Substitutions in a nanobody directed at a viral hydrolase-like protein

A surface that mixes aliphatic side chains with amides, charges and exposed backbone requires a binder to cover nonpolar groups while satisfying their polar neighbours. The strands and loops of this site on the hydrolase-like protein of Orpheovirus IHUMI-LCC2 posed that problem for a 118-residue nanobody. All structures and binding effects were computed rather than measured.

Target sequence: MADRRLITDETDLHDINIVVVVKDVNKLEEDGFTIDRKIAGSIVCQPPKGYTRKHLVQDDNIIRYQTPTYINKN

Starting nanobody: QVQLVEYGGGSVQAGGYLRLSCVASGSTSGIFAMGWYRQAPGKERELVASISSLGLTEYADSVKGRFTISRDNAKNTVYLQMNSLKPEDTAVYYCAAEVLRGRVTTYWGQGTQVTVSS

Modelled complex:
């Protein structure tokens, strides 16, 4: 049995990597995202505190995104 | 854990072509990108080409127009078609997979040698 935490639409994504394609990279930094790196034209980043998948759906700067389904607890 | 195996390396004369493939196995459900990097002796490992699950590609400037990355959507397999090969393309080519689970982790293959002779 794996010890996993499921990511839902209301899970705070702070300190979790997400992958996004954006219109404006500078806006990510202005909005409090931490940019880790760029891979294959996408940005790996960590959202600000309180940012959820619901915010991703409504964010006009985000063209495409991928969030993890779950996180292993170690 | 993700295991990556590269195929298709070898020796070819300048102007020739090669096709590399890389097969991912194991816990592959979190792979969001795969790609090819290369390293020549005494040089840093550099990106050659990558492709994401979001359908985006990236190429090093030195290979644009000559190399094409593609992905088999039914498999965790990525290909690199290498055309108009130059001696400068000589390197060990490594497959990489980027896995998204809380954090992004990069897994590497053992590499396959590509040698381009004048």
């Amino acid at each position: 049995m794996a010890d996993r935490r499921l990511i839902t639409d209301e899970t705070d994504l702070h300190d979790i990597n997400i992958v996004v394609v954006v219109k404006d990279v500078n806006k990510l930094e202005e909005d409090g995202f931490t940019i880790d790196r760029k891979i294959a034209g996408s940005i790996v980043c960590q959202p600000p505190k309180g940012y959820t998948r619901k915010h991703l759906v409504q964010d006009d700067n985000i063209i495409r995104y991928q969030t993890p389904t779950y996180i292993n607890k170690n | 854990q993700v295991q990556l195996v590269e195929y298709g390396g070898g020796s070819v004369q300048a102007g020739g072509y090669l096709r590399l493939s890389c097969v991912a196995s194991g816990s592959t459900s979190g792979i969001f990108a795969m790609g090819w990097y290369r390293q020549a002796p005494g040089k840093e490992r550099e990106l050659v080409a990558s492709i994401s699950s979001l359908g985006l590609t990236e190429y090093a400037d030195s290979v644009k127009g000559r190399f094409t990355i593609s992905r088999d959507n039914a498999k965790n397999t990525v290909y690199l078609q290498m055309n108009s090969l130059k001696p400068e393309d000589t390197a060990v080519y490594y497959c990489a997979a980027e896995v998204l689970r809380g954090r992004v982790t990069t897994y590497w293959g053992q590499g396959t040698q590509v040698t381009v002779s004048s």

Numbering is sequential along each chain, without an antibody scheme. Each mutant was made from, and compared with, the best binder so far, termed the incumbent.

With F32M+S50Y+V104F in place, the binder was predicted to bind far worse. Originally, F32 in CDR1 lay against target V19, I39 and V44, S50 in CDR2 hydrogen-bonded to the target A40 backbone, and V104 in CDR3 met target N17 and V44. The mutant could not be placed reliably, and no single substitution could be blamed.

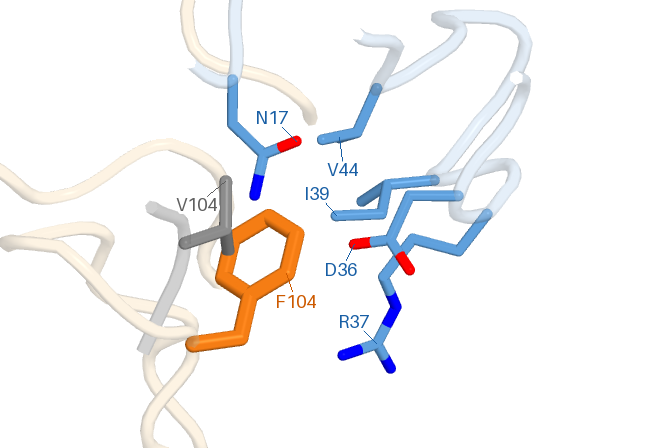
V104F beside target N17, R37, I39 and V44, with the old side chain gray, the new one orange and target residues blue. In every panel, a dashed line is a polar contact in that particular model; the description keeps to bonds found in a majority of the models.

The G102Y mutant was modelled as binding more tightly than the incumbent and replaced it. This CDR3 position kept its backbone hydrogen bond with target N17, while the new ring reached target I71. Covering that nonpolar side chain probably outweighed the loss of binder E58's packing against target A40 and binder R103's hydrogen bond to target Q46. R103 also gained contact with target D15.

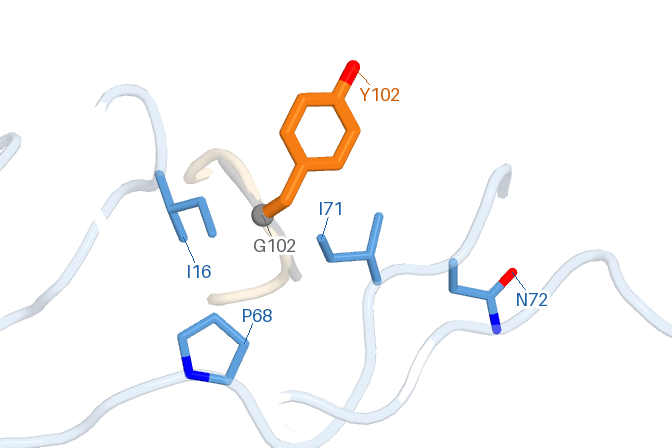
G102Y beside target I16, P68, I71 and N72.

Relative to the incumbent, L100N made the predicted interaction much weaker. The CDR3 leucine had nestled among target N17, V19, Q66, T67 and P68, whereas the mutant had no dependable binding geometry. Asparagine is similar in size but polar, which suggested that this spot needed a hydrophobic occupant.

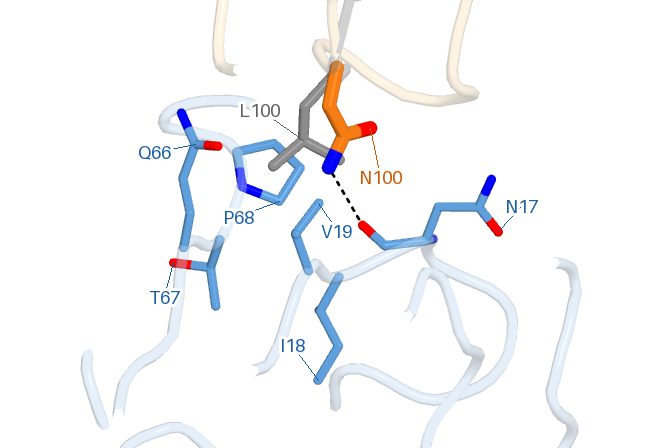
L100N among target N17, V19, Q66, T67 and P68.

When R101S was introduced, the computed complex was tighter, and the substitution was carried forward. The CDR3 arginine had only grazed target N17 and P68, and serine likewise made marginal contacts, now extending to target I16 and Y70 through N72. Binder V104 gained a backbone hydrogen bond to target R37, although binder R103 lost its packing against target D15. Removing a bulky, little-used side chain may have let the loop settle.

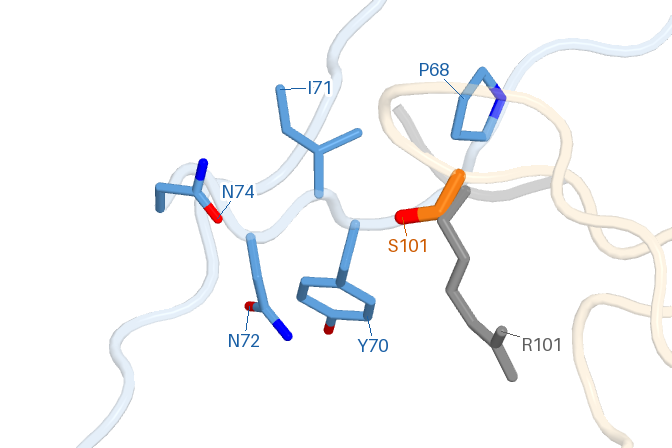
R101S near target P68, Y70, I71 and N72.

With E58D, the binder's predicted hold was essentially unchanged, and the incumbent stayed. The shorter CDR2 acid gave up a hydrogen bond to the target A40 backbone. Binder L54 also lost its backbone bond to target R64, and binder L56 its contact with target G41, at no evident cost.

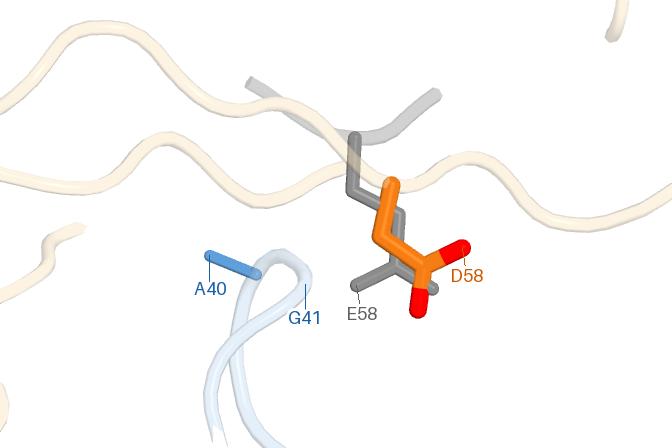
E58D beside target A40 and G41.

If tested, L100Y+R103L+T106M was expected to finish far behind the incumbent. Besides enlarging the enclosed leucine, it removed two polar CDR3 side chains: R103, which had formed a salt bridge and hydrogen bond with target D15, and T106, which had hydrogen-bonded to target R37. No credible complex emerged, leaving crowding and lost polar bonds both possible causes.

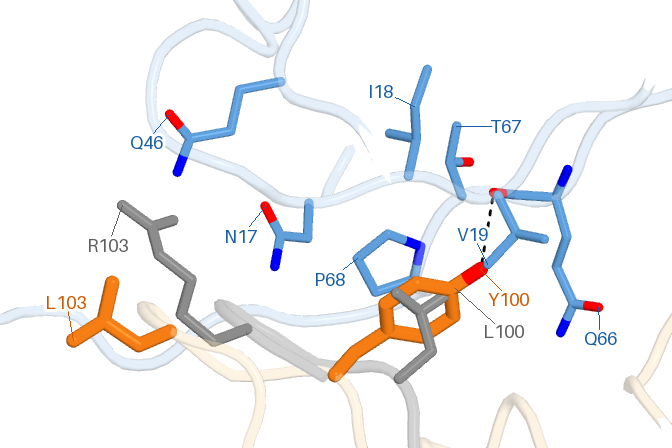
L100Y+R103L near target N17, V19, Q46, Q66 and P68.

Carrying S53F+R103W+T106P, the binder was predicted to bind much more poorly. The three positions lost their polar links to target Q66, D15 and R37, respectively, and the tryptophan merely brushed target N17. Binder V104 also lost its backbone bonds to target N17 and R37, suggesting a wider disturbance of CDR3.

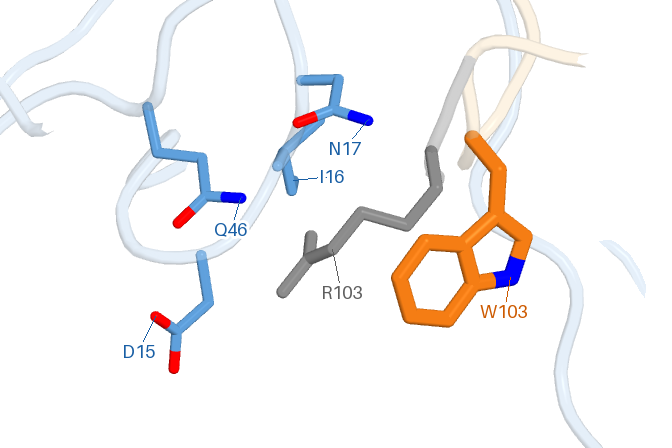
R103W near target D15, I16, N17 and Q46.

The V104P mutant was computed to bind far less tightly than the incumbent. Valine had rested against target N17, R37 and V44, bonding to the first two through its backbone. Proline lacks an amide hydrogen and restricts the chain, which could explain why no reliable arrangement was found.

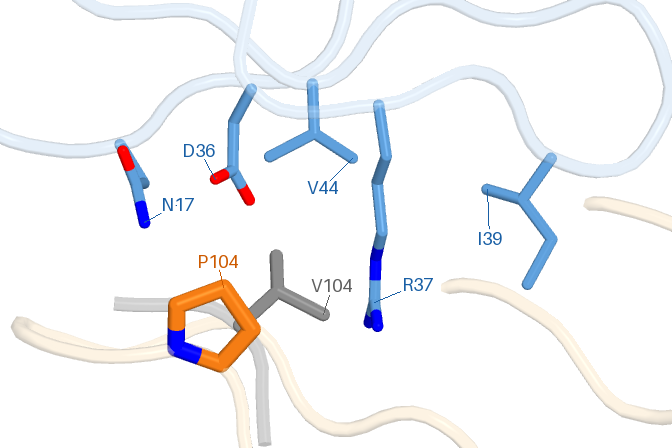
V104P beside target N17, R37, I39 and V44.

Compared with the incumbent, L54G+Y102L+V104T greatly weakened the modelled interaction. Glycine in CDR2 relinquished target R64, while L102 still touched target I71 but lost the hydrogen bonds to target D15 and N17. T104 contacted target N17 and V44 but no longer R37. These losses came together and could not be weighed separately.

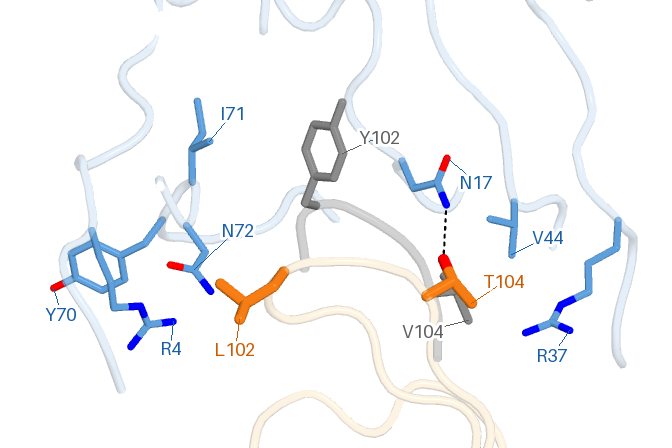
Y102L+V104T near target N17, R37, V44 and I71.

When F32L was introduced, the predicted complex was far weaker. Phenylalanine had covered target V19 and I39, and with leucine the binder's placement became uncertain. Hydrophobicity alone seemed insufficient, perhaps because spanning these strand residues took a broad ring.

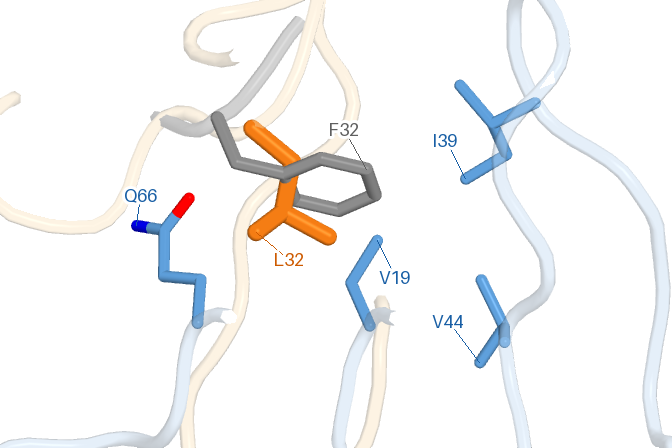
F32L beside target V19, I39, V44 and Q66.

With L100G, the computed hold on the target loosened sharply. Leucine's extensive packing dwindled to a glancing contact with target N17, and binder F32 left target I39. New contacts, including binder A33 with target I39 and binder L54 with target V19, suggested a shifted fit that did not compensate.

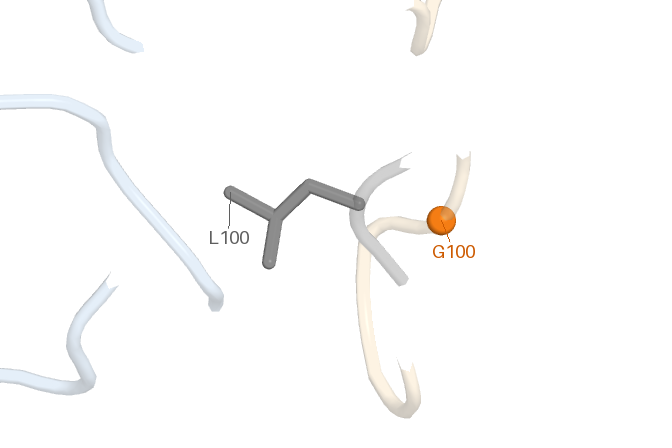
L100G, with the previous binder superimposed on the new pose.

In a test, S53H would be expected to fall behind the incumbent. The CDR2 serine had hydrogen-bonded to target Q66, whereas histidine found no stable partner. Backbone bonds from binder L54 and V104 to target R64 and R37 also disappeared, so the ring may have been too bulky for this position.

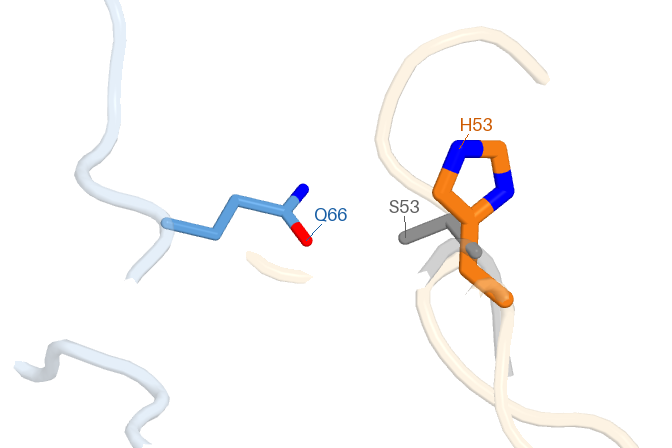
S53H beside target Q66.

With L54F+E58D+Y102R in place, the binder was predicted to bind better and became the incumbent. F54 kept the backbone bond and packing with target R64 and extended onto target V21 and Y65. R102 retained target N17 and I71 and hydrogen-bonded to the target D15 backbone, while D58 scarcely reached target A40. Since E58D alone had been neutral, the broader aromatic contact or the positive charge near an acidic target residue probably helped, but neither was isolated.

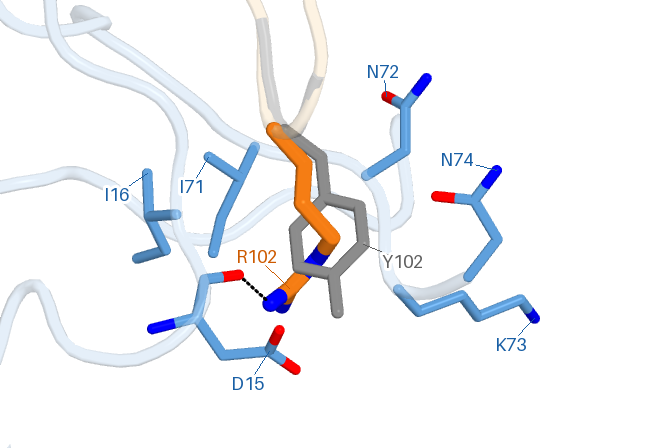
Y102R near target D15, I16, I71 and N72.

The A33T+L100F+R103S mutant was modelled as binding far less tightly than the incumbent. It enlarged a CDR1 alanine bordering target I39 and A40, put a ring in the leucine's niche and removed the salt bridge to target D15. Without a trustworthy complex, the cause remained unresolved.

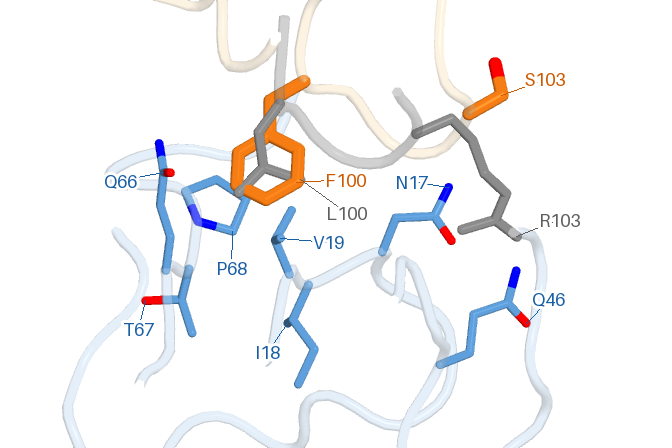
L100F+R103S near target N17, V19, Q46, Q66 and P68.

Relative to the incumbent, G30S made the predicted interaction neither appreciably stronger nor weaker and was not retained. The CDR1 glycine had only skimmed target Q66, and serine made no lasting contact, consistent with a peripheral position.

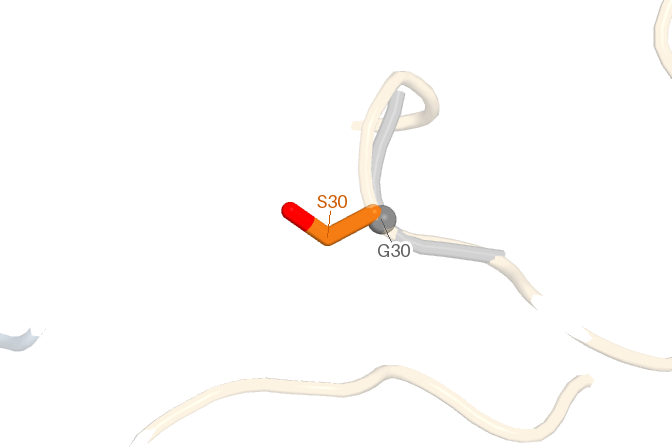
G30S in close-up, with no target residue near enough to draw.

When A33R+S52F+V104W was introduced, the computed complex was much weaker. Binder A33 and S52 had lain near target A40, and V104 against target N17 and V44. Three much larger side chains may have crowded the interface, although no dependable structure was available to show this.

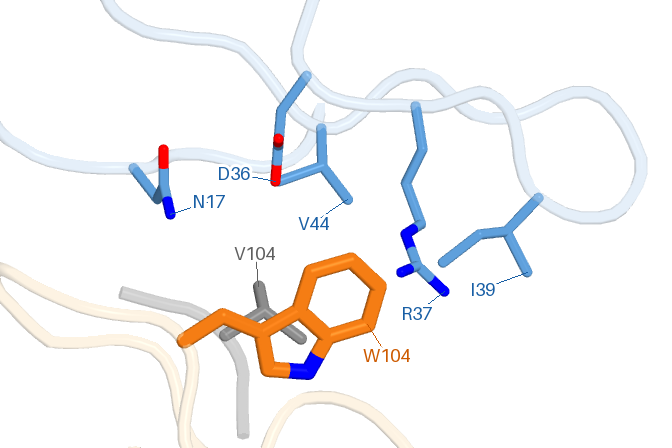
V104W beside target N17, R37, I39 and V44.

With S53T, the modelled hold was about the same, and serine was kept. Threonine lost the hydrogen bond to target Q66, while binder V104 regained a backbone bond to target R37 that the incumbent lacked. The bond to Q66 thus appeared dispensable when the side chain stayed small.

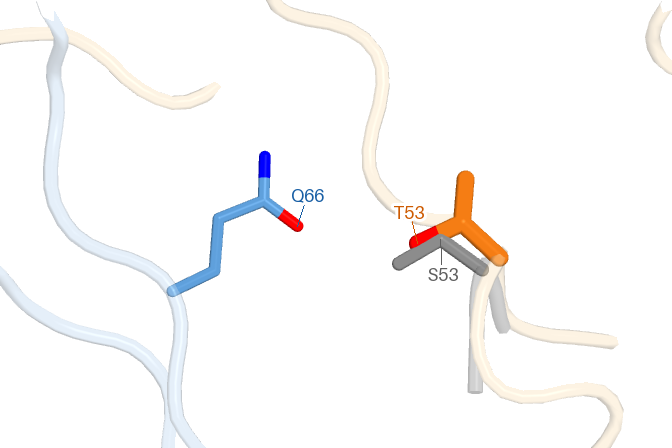
S53T beside target Q66.

If tested, L56K+L100Y+R102E was expected to trail the incumbent by a wide margin. It charged a CDR2 position that had touched target V21, enlarged L100 and placed an acid near target D15. Each change was plausibly unfavourable, but the mutant could not be positioned with confidence.

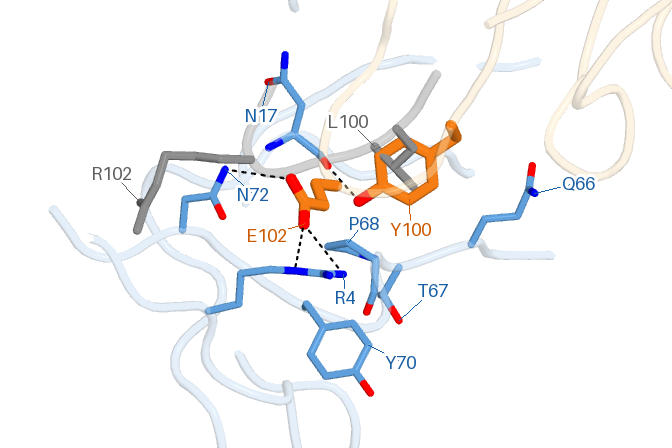
L100Y+R102E near target N17, Q66, P68, Y70 and N72.

The best design overall carried L54F+E58D+R101S+G102R relative to the start. It was predicted to bind far better than the starting nanobody, with a confidently modelled interface.

Final sequence: QVQLVEYGGGSVQAGGYLRLSCVASGSTSGIFAMGWYRQAPGKERELVASISSFGLTDYADSVKGRFTISRDNAKNTVYLQMNSLKPEDTAVYYCAAEVLSRRVTTYWGQGTQVTVSS

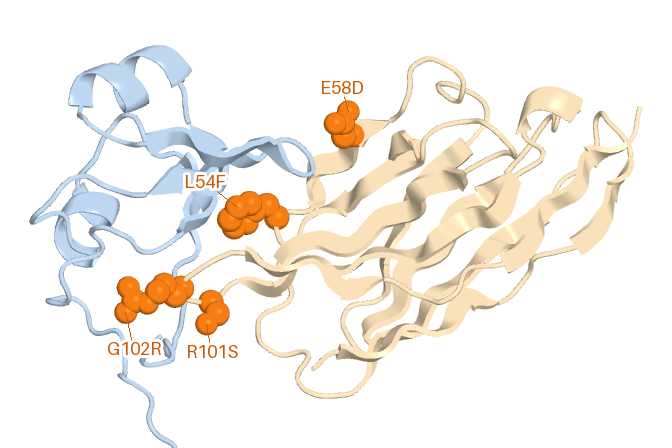
The final complex, with the target pale blue, the binder pale orange and side chains that differ from the start as orange spheres.

The predictions favoured a binder built around three nonpolar residues: aromatic F32 over target V19, I39 and V44, L100 among target N17, V19 and Q66 through P68, and V104 against target V44 with its backbone bonded to target N17. Around them, the best design paired binder E98 and T106 with target R37, and binder R103 with target D15, although these pairings were never probed singly. The predictions also favoured serine at binder position 101, a small hydroxyl side chain at 53, and tyrosine or arginine at 102 reaching target I71, the arginine in company with F54 against target V21 and Y65. Binder positions 30 and 58 tolerated conservative changes. The changes to avoid, by these predictions, were removing the ring at 32, replacing L100, and introducing proline at 104 or bulk at 53.